Researcher: The target is FliS, a flagellar secretion chaperone from Pseudomonadota, and the binder is an 88-residue minibinder.

Target sequence: MANKRRGANAYRSVGVSSTVPYSDSMQLIQLLFNGLVETLATAEGHFSRNDIEGKGASIERALKILGGLQSSLNFEDGKELARNLSDIYDYASRQLLKANISNNIDIIREVKSLIVEIDSAWQTLPTAINQRSVSMAS

Starting design: PSEEYMELLGKVIMQLGELLREEGVDKEYFQKIMAMFAPMLVRAAPKEDLDFLERVINEVLEKSEVYSEEDKEFVRETFKKLKKEKLQ

Backbone model:
Amino acid sequence: MANKRRGANAYRSVGVSSTVPYSDSMQLIQLLFNGLVETLATAEGHFSRNDIEGKGASIERALKILGGLQSSLNFEDGKELARNLSDIYDYASRQLLKANISNNIDIIREVKSLIVEIDSAWQTLPTAINQRSVSMAS
Amino acid sequence: PSEEYMELLGKVIMQLGELLREEGVDKEYFQKIMAMFAPMLVRAAPKEDLDFLERVINEVLEKSEVYSEEDKEFVRETFKKLKKEKLQ
């Protein structure tokens, strides 16, 4: 009945109740963002050491995480947010391929910065929703 | 950061703010969150690109069916203030 928590529904979920499923889905997405940030930091290290094999491996892993995030989007319920997230994942993927071909560490740093900013904003959603529930109870 | 980077970031951040209001987050708490997001956006943009970022933000505000006119004014004024401070 509720809006299905549009933010949580930007990704497919497997929950069994409206309260628990959207919270768990947000946490799962946060874990995927954190994993991506960690992988990009690893890639940055390989670029700085000119480690060709490590660079390629870490870019491949980052692309796989981005692919998973991309394929998890729910465009029917997520609307414009899902489309904007799709565009971010596409941009990040294109930039990672470019960074690898050009050996350009600055592009890795740019992609990492973008993901960190979105992760930071995404982290506010569970707290804000809990505050809404408290406000409504008063 | 490219114009594409800033456009994508600005759009997503504004859409997250829209989601908060759609989920029923009250005006006071929404303003607190957006006051936290706006500096993130301003830090991301070089001085010469602040006008572009402002246009992206205003486009999302203009198209929104969720943001109230008060919400739109708060976001516009917050960004305008931060832009002025960075340009000083």

How does the design sit on FliS?

Modeller: All structures and binding verdicts here come from computation, and none from experiment. The binder's first helix lies along a helical face of the target, with Y5, L8, L9, V12 and L16 against a mostly nonpolar strip that includes target L81, I88, Y91, L114, I118 and W122. Binder E4 forms a salt bridge with target R94, while E18 and E22 pair with target R6. From the second helix, F37 and M40 reach target A121 and E117, respectively.

Researcher: The first candidate is Y5->N + E23->R. Y5 touches target Y91, E110 and L114, and hydrogen-bonds to S113 and the L114 backbone. E23 has a salt bridge and a backbone hydrogen bond with target R132. What happens?

Modeller: It scores far below the starting design, with no reliable placement on the target. Asparagine gives up the ring, and arginine could repel R132, so either edit may be responsible.

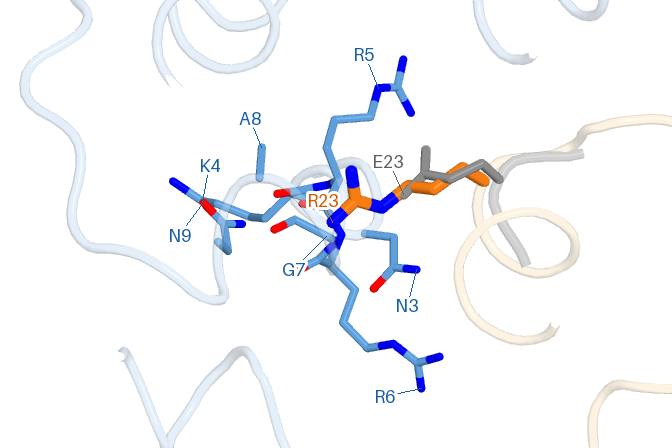
E23->R laid onto the earlier design's pose near target R5, R6 and G7, with the old side chain gray, the new one orange and target residues blue. In every panel, a dashed line is a polar contact in that particular model; only those that persist from model to model count as bonds in the text.

Researcher: What about K11->Q + E22->N? K11 grazes target N84, and E22 touches target N3 and forms a salt bridge with R6.

Modeller: This also scores far below the start, and its position is uncertain. Neutral asparagine cannot keep the salt bridge, a plausible cost, though the K11 edit may contribute.

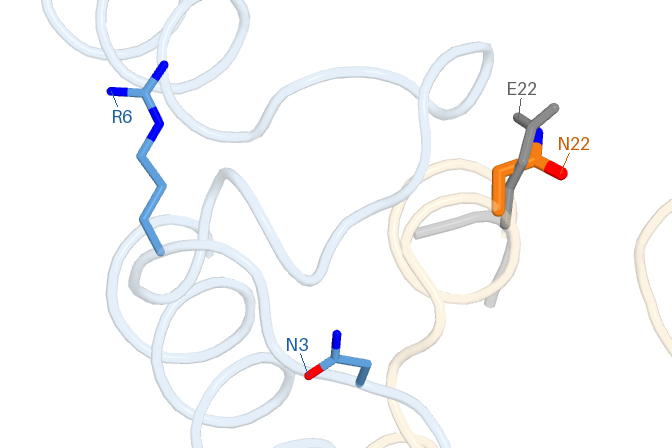
E22->N with target N3 and R6.

Researcher: And V12->D? That valine sits against target N84, I88 and I118.

Modeller: The candidate lands far below the start, without a dependable pose. Burying a carboxylate between isoleucines probably strips away its water and offers no opposite charge in return.

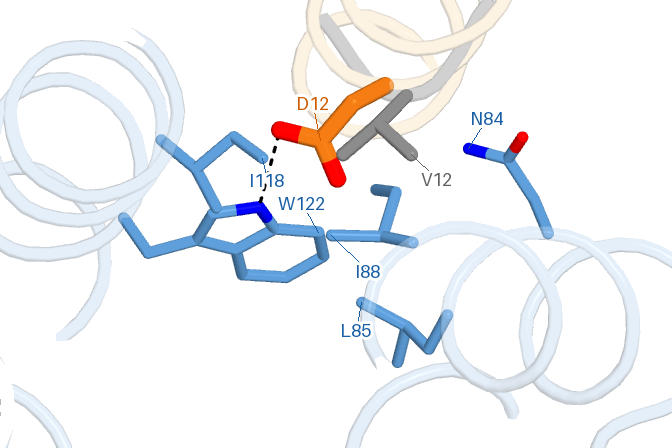
V12->D among target N84, L85, I88, I118 and W122.

Researcher: One helical turn earlier, L8 rests on target D87, I88 and Y91. How does L8->R do?

Modeller: It scores far below the start, and the prediction cannot settle on an arrangement. Arginine might pair with D87 in principle, but leucine's nonpolar fit against I88 and Y91 seems to matter more.

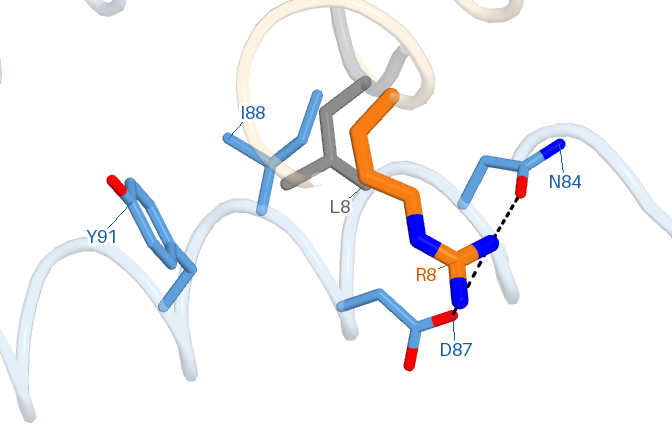
L8->R beside target N84, D87, I88 and Y91.

Researcher: Take Y5->L + E22->K. Tyrosine has those hydrogen bonds to target S113 and L114, and glutamate pairs with target R6.

Modeller: That scores below the start, again with an unreliable pose. Leucine's side chain cannot hydrogen-bond, and lysine would bring positive charge toward R6. I cannot separate the two effects.

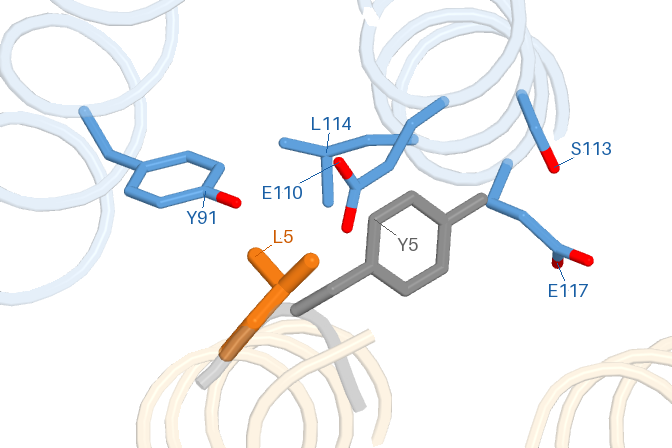
Y5->L near target Y91, E110, S113 and L114.

Researcher: How about L8->I, at the position touching target D87, I88 and Y91?

Modeller: It falls far below the start, with no trustworthy binding geometry. Isoleucine is as nonpolar as leucine but branches closer to the backbone, which suggests that shape matters here.

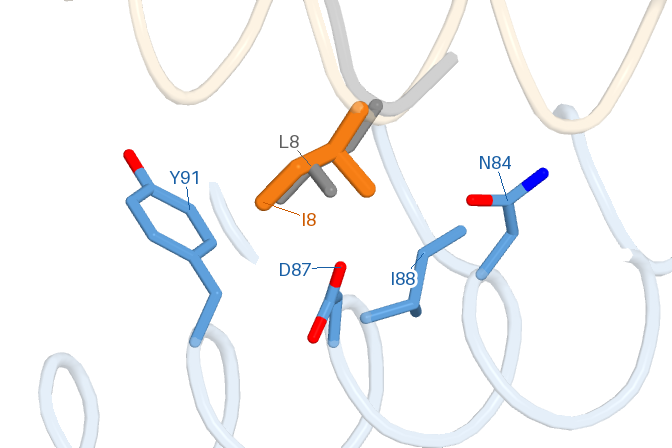
L8->I beside target D87, I88 and Y91.

Researcher: Q15 only brushes target E80, L81 and N84. What does Q15->T give?

Modeller: It scores above the start and becomes the current lead. T15 nestles against E80 and L81 and hydrogen-bonds to N84. Elsewhere, binder K11 gains a backbone hydrogen bond to target N84, V12 reaches target L85, and Y29 hydrogen-bonds to target Q131. The shorter side chain may let the helix settle closer.

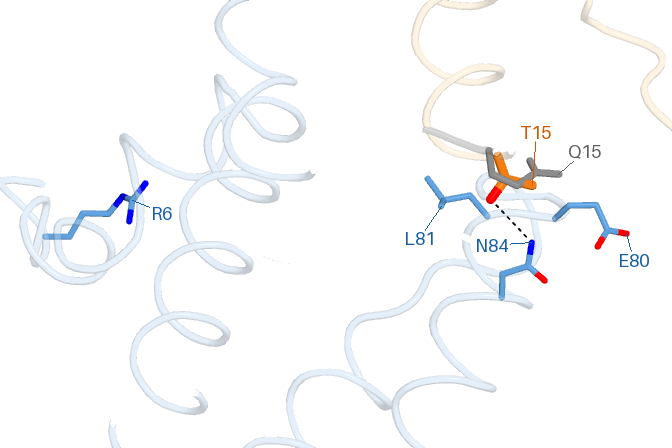
Q15->T with target E80, L81 and N84.

Researcher: With T15 in place, consider Y5->N alone. Y5 now touches target E110 and L114, still hydrogen-bonding to S113 and the L114 backbone.

Modeller: The result is far below the current lead, and the pose is doubtful. This edit is therefore damaging by itself. Asparagine can hydrogen-bond, but probably lacks the reach and broad surface of tyrosine.

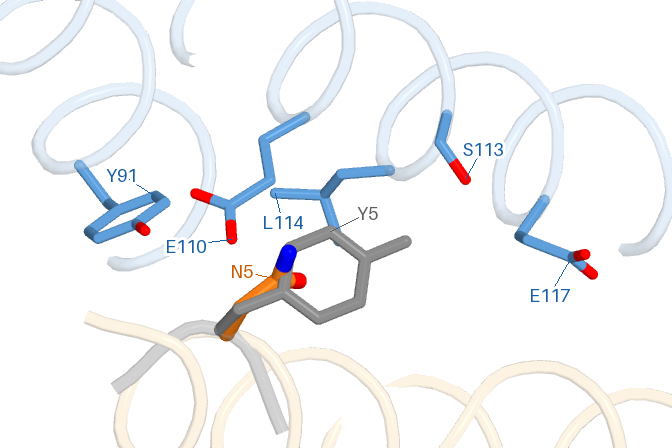
Y5->N near target E110, S113 and L114.

Researcher: Next is T15->N + M40->E. T15 touches target E80 and L81 and bonds to N84, while M40 leans on target E117.

Modeller: The pair scores below the current lead. N15 keeps threonine's contacts, though binder K11 trades its backbone hydrogen bond to N84 for simple contact. E40 puts negative charge close to target E117. That repulsion is the likelier cause, but neither edit is isolated.

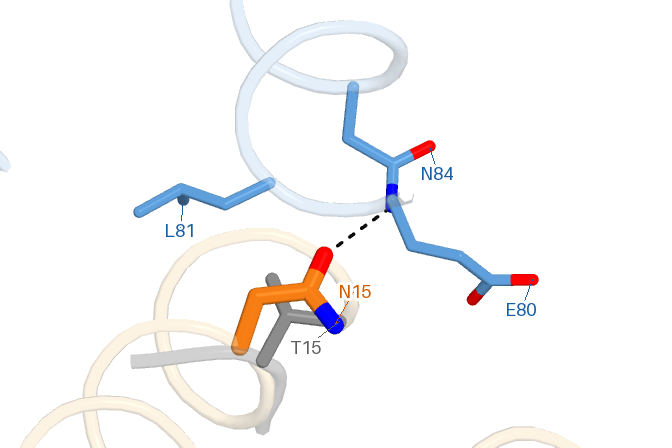
T15->N with target E80, L81 and N84.

Researcher: What about Y29->K + E62->K? Y29 lies against target A128 and Q131, hydrogen-bonding to the latter. E62, in the third helix, has no lasting target contact.

Modeller: This one scores above the current lead and replaces it, so both lysines carry forward. K29 keeps the A128 contact and the Q131 hydrogen bond, K62 stays clear of the target, and binder L19 loses contact with target L125. The contacts don't explain the gain or show which edit supplies it.

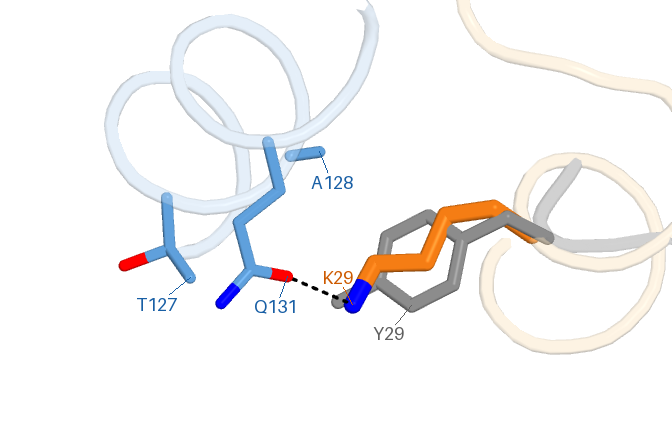
Y29->K near target T127, A128 and Q131.

Researcher: Then G24->M + R43->N. G24 is a loop residue that skims target R132, and R43 now forms a salt bridge with target E117.

Modeller: It scores far below the current lead and cannot be placed reliably. Asparagine removes the charge facing E117, while replacing glycine may strain the loop. Either could account for the drop.

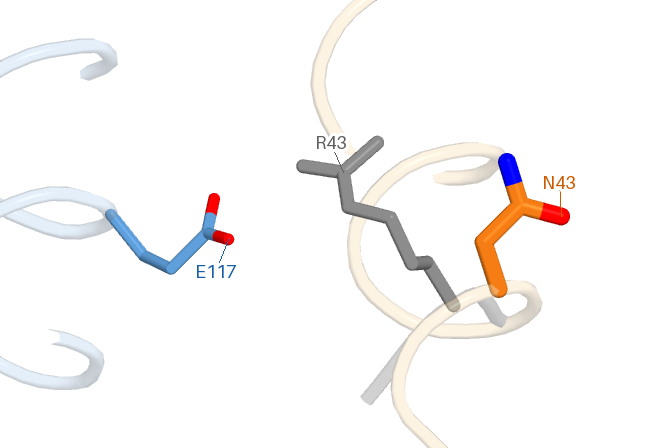
R43->N laid onto the earlier design's pose, with target E117.

Researcher: And Y5->R + R43->K? The tyrosine touches target E110 and L114 and bonds to S113 and L114, and the arginine pairs with target E117.

Modeller: That candidate sits far below the current lead. R5 keeps only contact with L114, without the hydrogen bonds. K43 has no persistent partner despite its charge, and binder L19 loses contact with target L81. The lost polar interactions probably matter, though I cannot divide the blame.

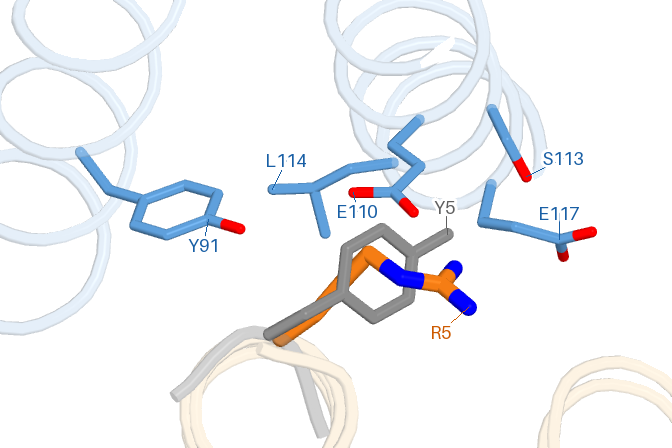
Y5->R near target E110, S113 and L114.

Researcher: Consider T15->L + E23->Q. T15 has its contacts with target E80, L81 and N84. E23 now touches target I129 and makes a backbone hydrogen bond to R132.

Modeller: Together they score far below the current lead, leaving the pose unresolved. Leucine is bulkier and has no hydroxyl for N84, while glutamine removes a negative charge near R132. Both are possible causes.

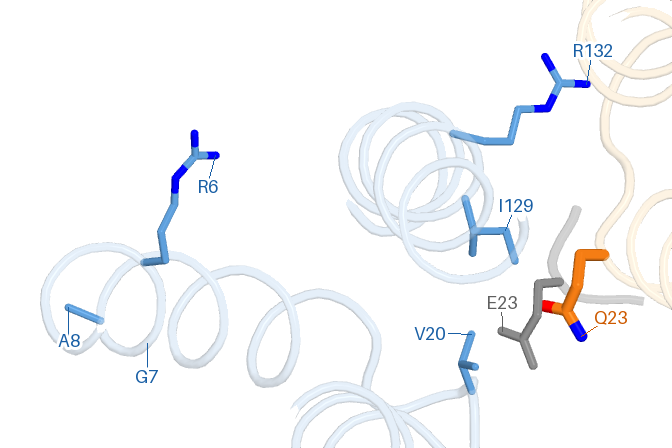
E23->Q with target residues including R6, I129 and R132.

Researcher: In the second helix, I33 makes only glancing contact with target T124 and A128. How does I33->T fare?

Modeller: It scores above the current lead and takes over. T33 touches the same residues just as lightly, so the contacts offer no explanation. A smaller, more polar side chain may simply suit this edge of the interface.

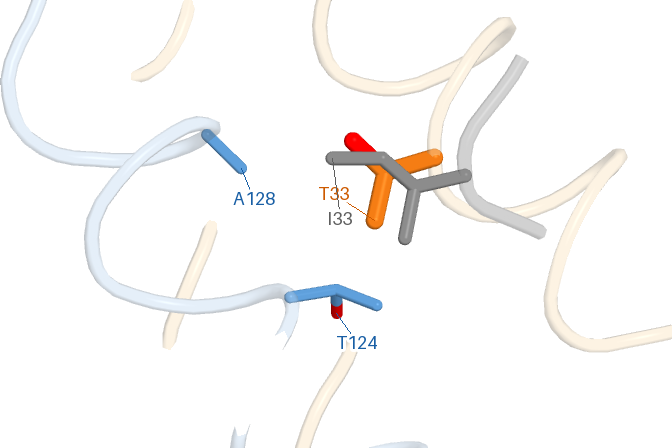
I33->T beside target T124 and A128.

Researcher: What does L8->M do, where leucine meets target D87, I88 and Y91?

Modeller: It drops far below the current lead, with no convincing pose. Methionine is nonpolar but unbranched and flexible. Together with the arginine and isoleucine results, this suggests the site favors leucine's particular shape.

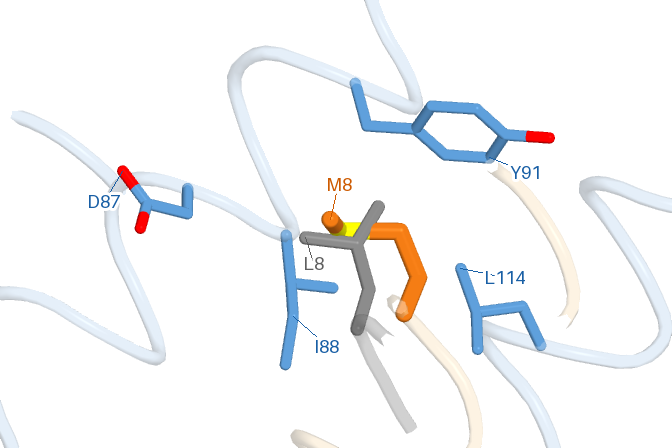
L8->M among target D87, I88, Y91 and L114.

Researcher: Now L9->W + D26->K. L9 lies against target L114 and E117, and D26 is in a loop with no regular target contact.

Modeller: The score is far below the current lead's, and the placement is uncertain. Tryptophan may be too large for that space, although the charge reversal could also disturb the binder's loop.

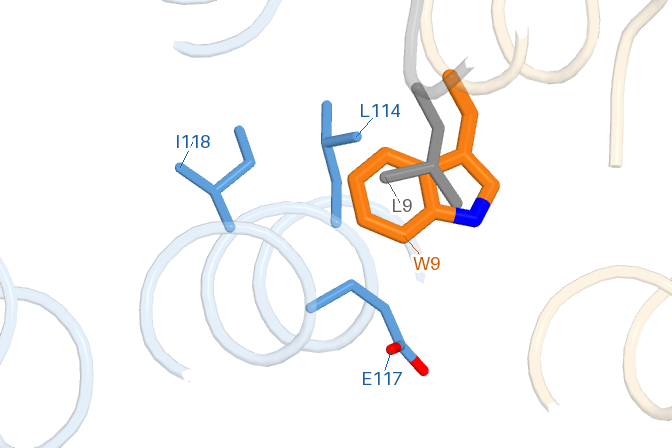
L9->W near target L114, E117 and I118.

Researcher: How about S2->D + K29->R? S2 now only just reaches target Y91 and E110, and K29 rests on target A128.

Modeller: This scores far below the current lead, without a credible pose. Aspartate could repel E110, and arginine's broader tip might fit poorly by A128, but the light original contacts hardly explain so large a loss.

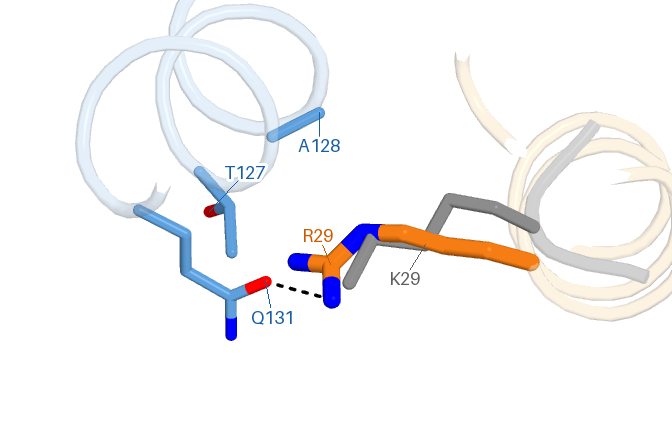
K29->R near target T127, A128 and Q131.

Researcher: And L19->F + P39->A? L19 touches target L81, while P39, in the second helix, has no sustained target contact.

Modeller: It scores above the current lead, and both edits are kept. F19 lies against target R6 and L125 instead of L81. A39 stays off the target, and binder V25 loses contact with target I129. The ring may offer a broader surface to R6 and L125, and removing proline may steady the helix, so neither edit gets sole credit.

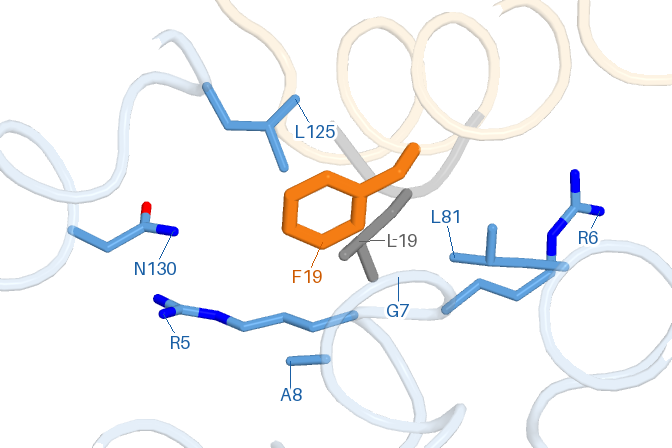
L19->F with target residues including R6, L81 and L125.

Researcher: Which design comes out best overall?

Modeller: That last candidate, which carries Q15->T + L19->F + Y29->K + I33->T + P39->A + E62->K. It scores far above the start, and its interface is predicted with confidence.

Final design: PSEEYMELLGKVIMTLGEFLREEGVDKEKFQKTMAMFAAMLVRAAPKEDLDFLERVINEVLKKSEVYSEEDKEFVRETFKKLKKEKLQ

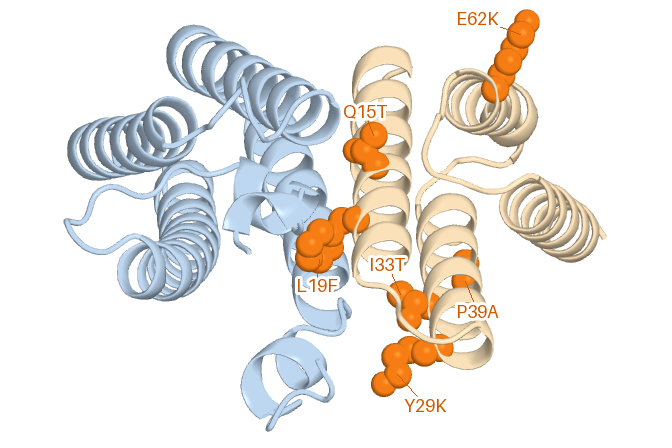
The whole final complex, with the target pale blue, the binder pale orange and side chains that differ from the start as orange spheres.

Researcher: So what does this target want from a binder?

Modeller: The predictions favor a helix with closely fitting nonpolar side chains: L8 against target I88 and Y91, L9 against L114, V12 against L85, I88 and I118, and L16 against L81, A121 and W122. They favor tyrosine at binder position 5, reaching target S113 and L114, and a compact hydrogen-bonding residue such as threonine at 15, facing target N84. Phenylalanine at 19 fits by target R6 and L125, though its benefit is only seen alongside another edit.

Around that core, the best model pairs binder E4 with target R94, E18 and E22 with target R6, and R43 with target E117. Binder M36, F37 and M40 add nonpolar cover over target T124, A121 and E117, and threonine is preferred to isoleucine at position 33.

The clearest things to avoid are a buried charge at binder position 12, shrinking Y5 to asparagine, and replacing L8, even with a similar nonpolar residue. With less certainty, since the edits come in pairs, the predictions also disfavor bulky side chains at 9 and 15, an acid facing target E117, and giving up the salt bridges of E22 and R43.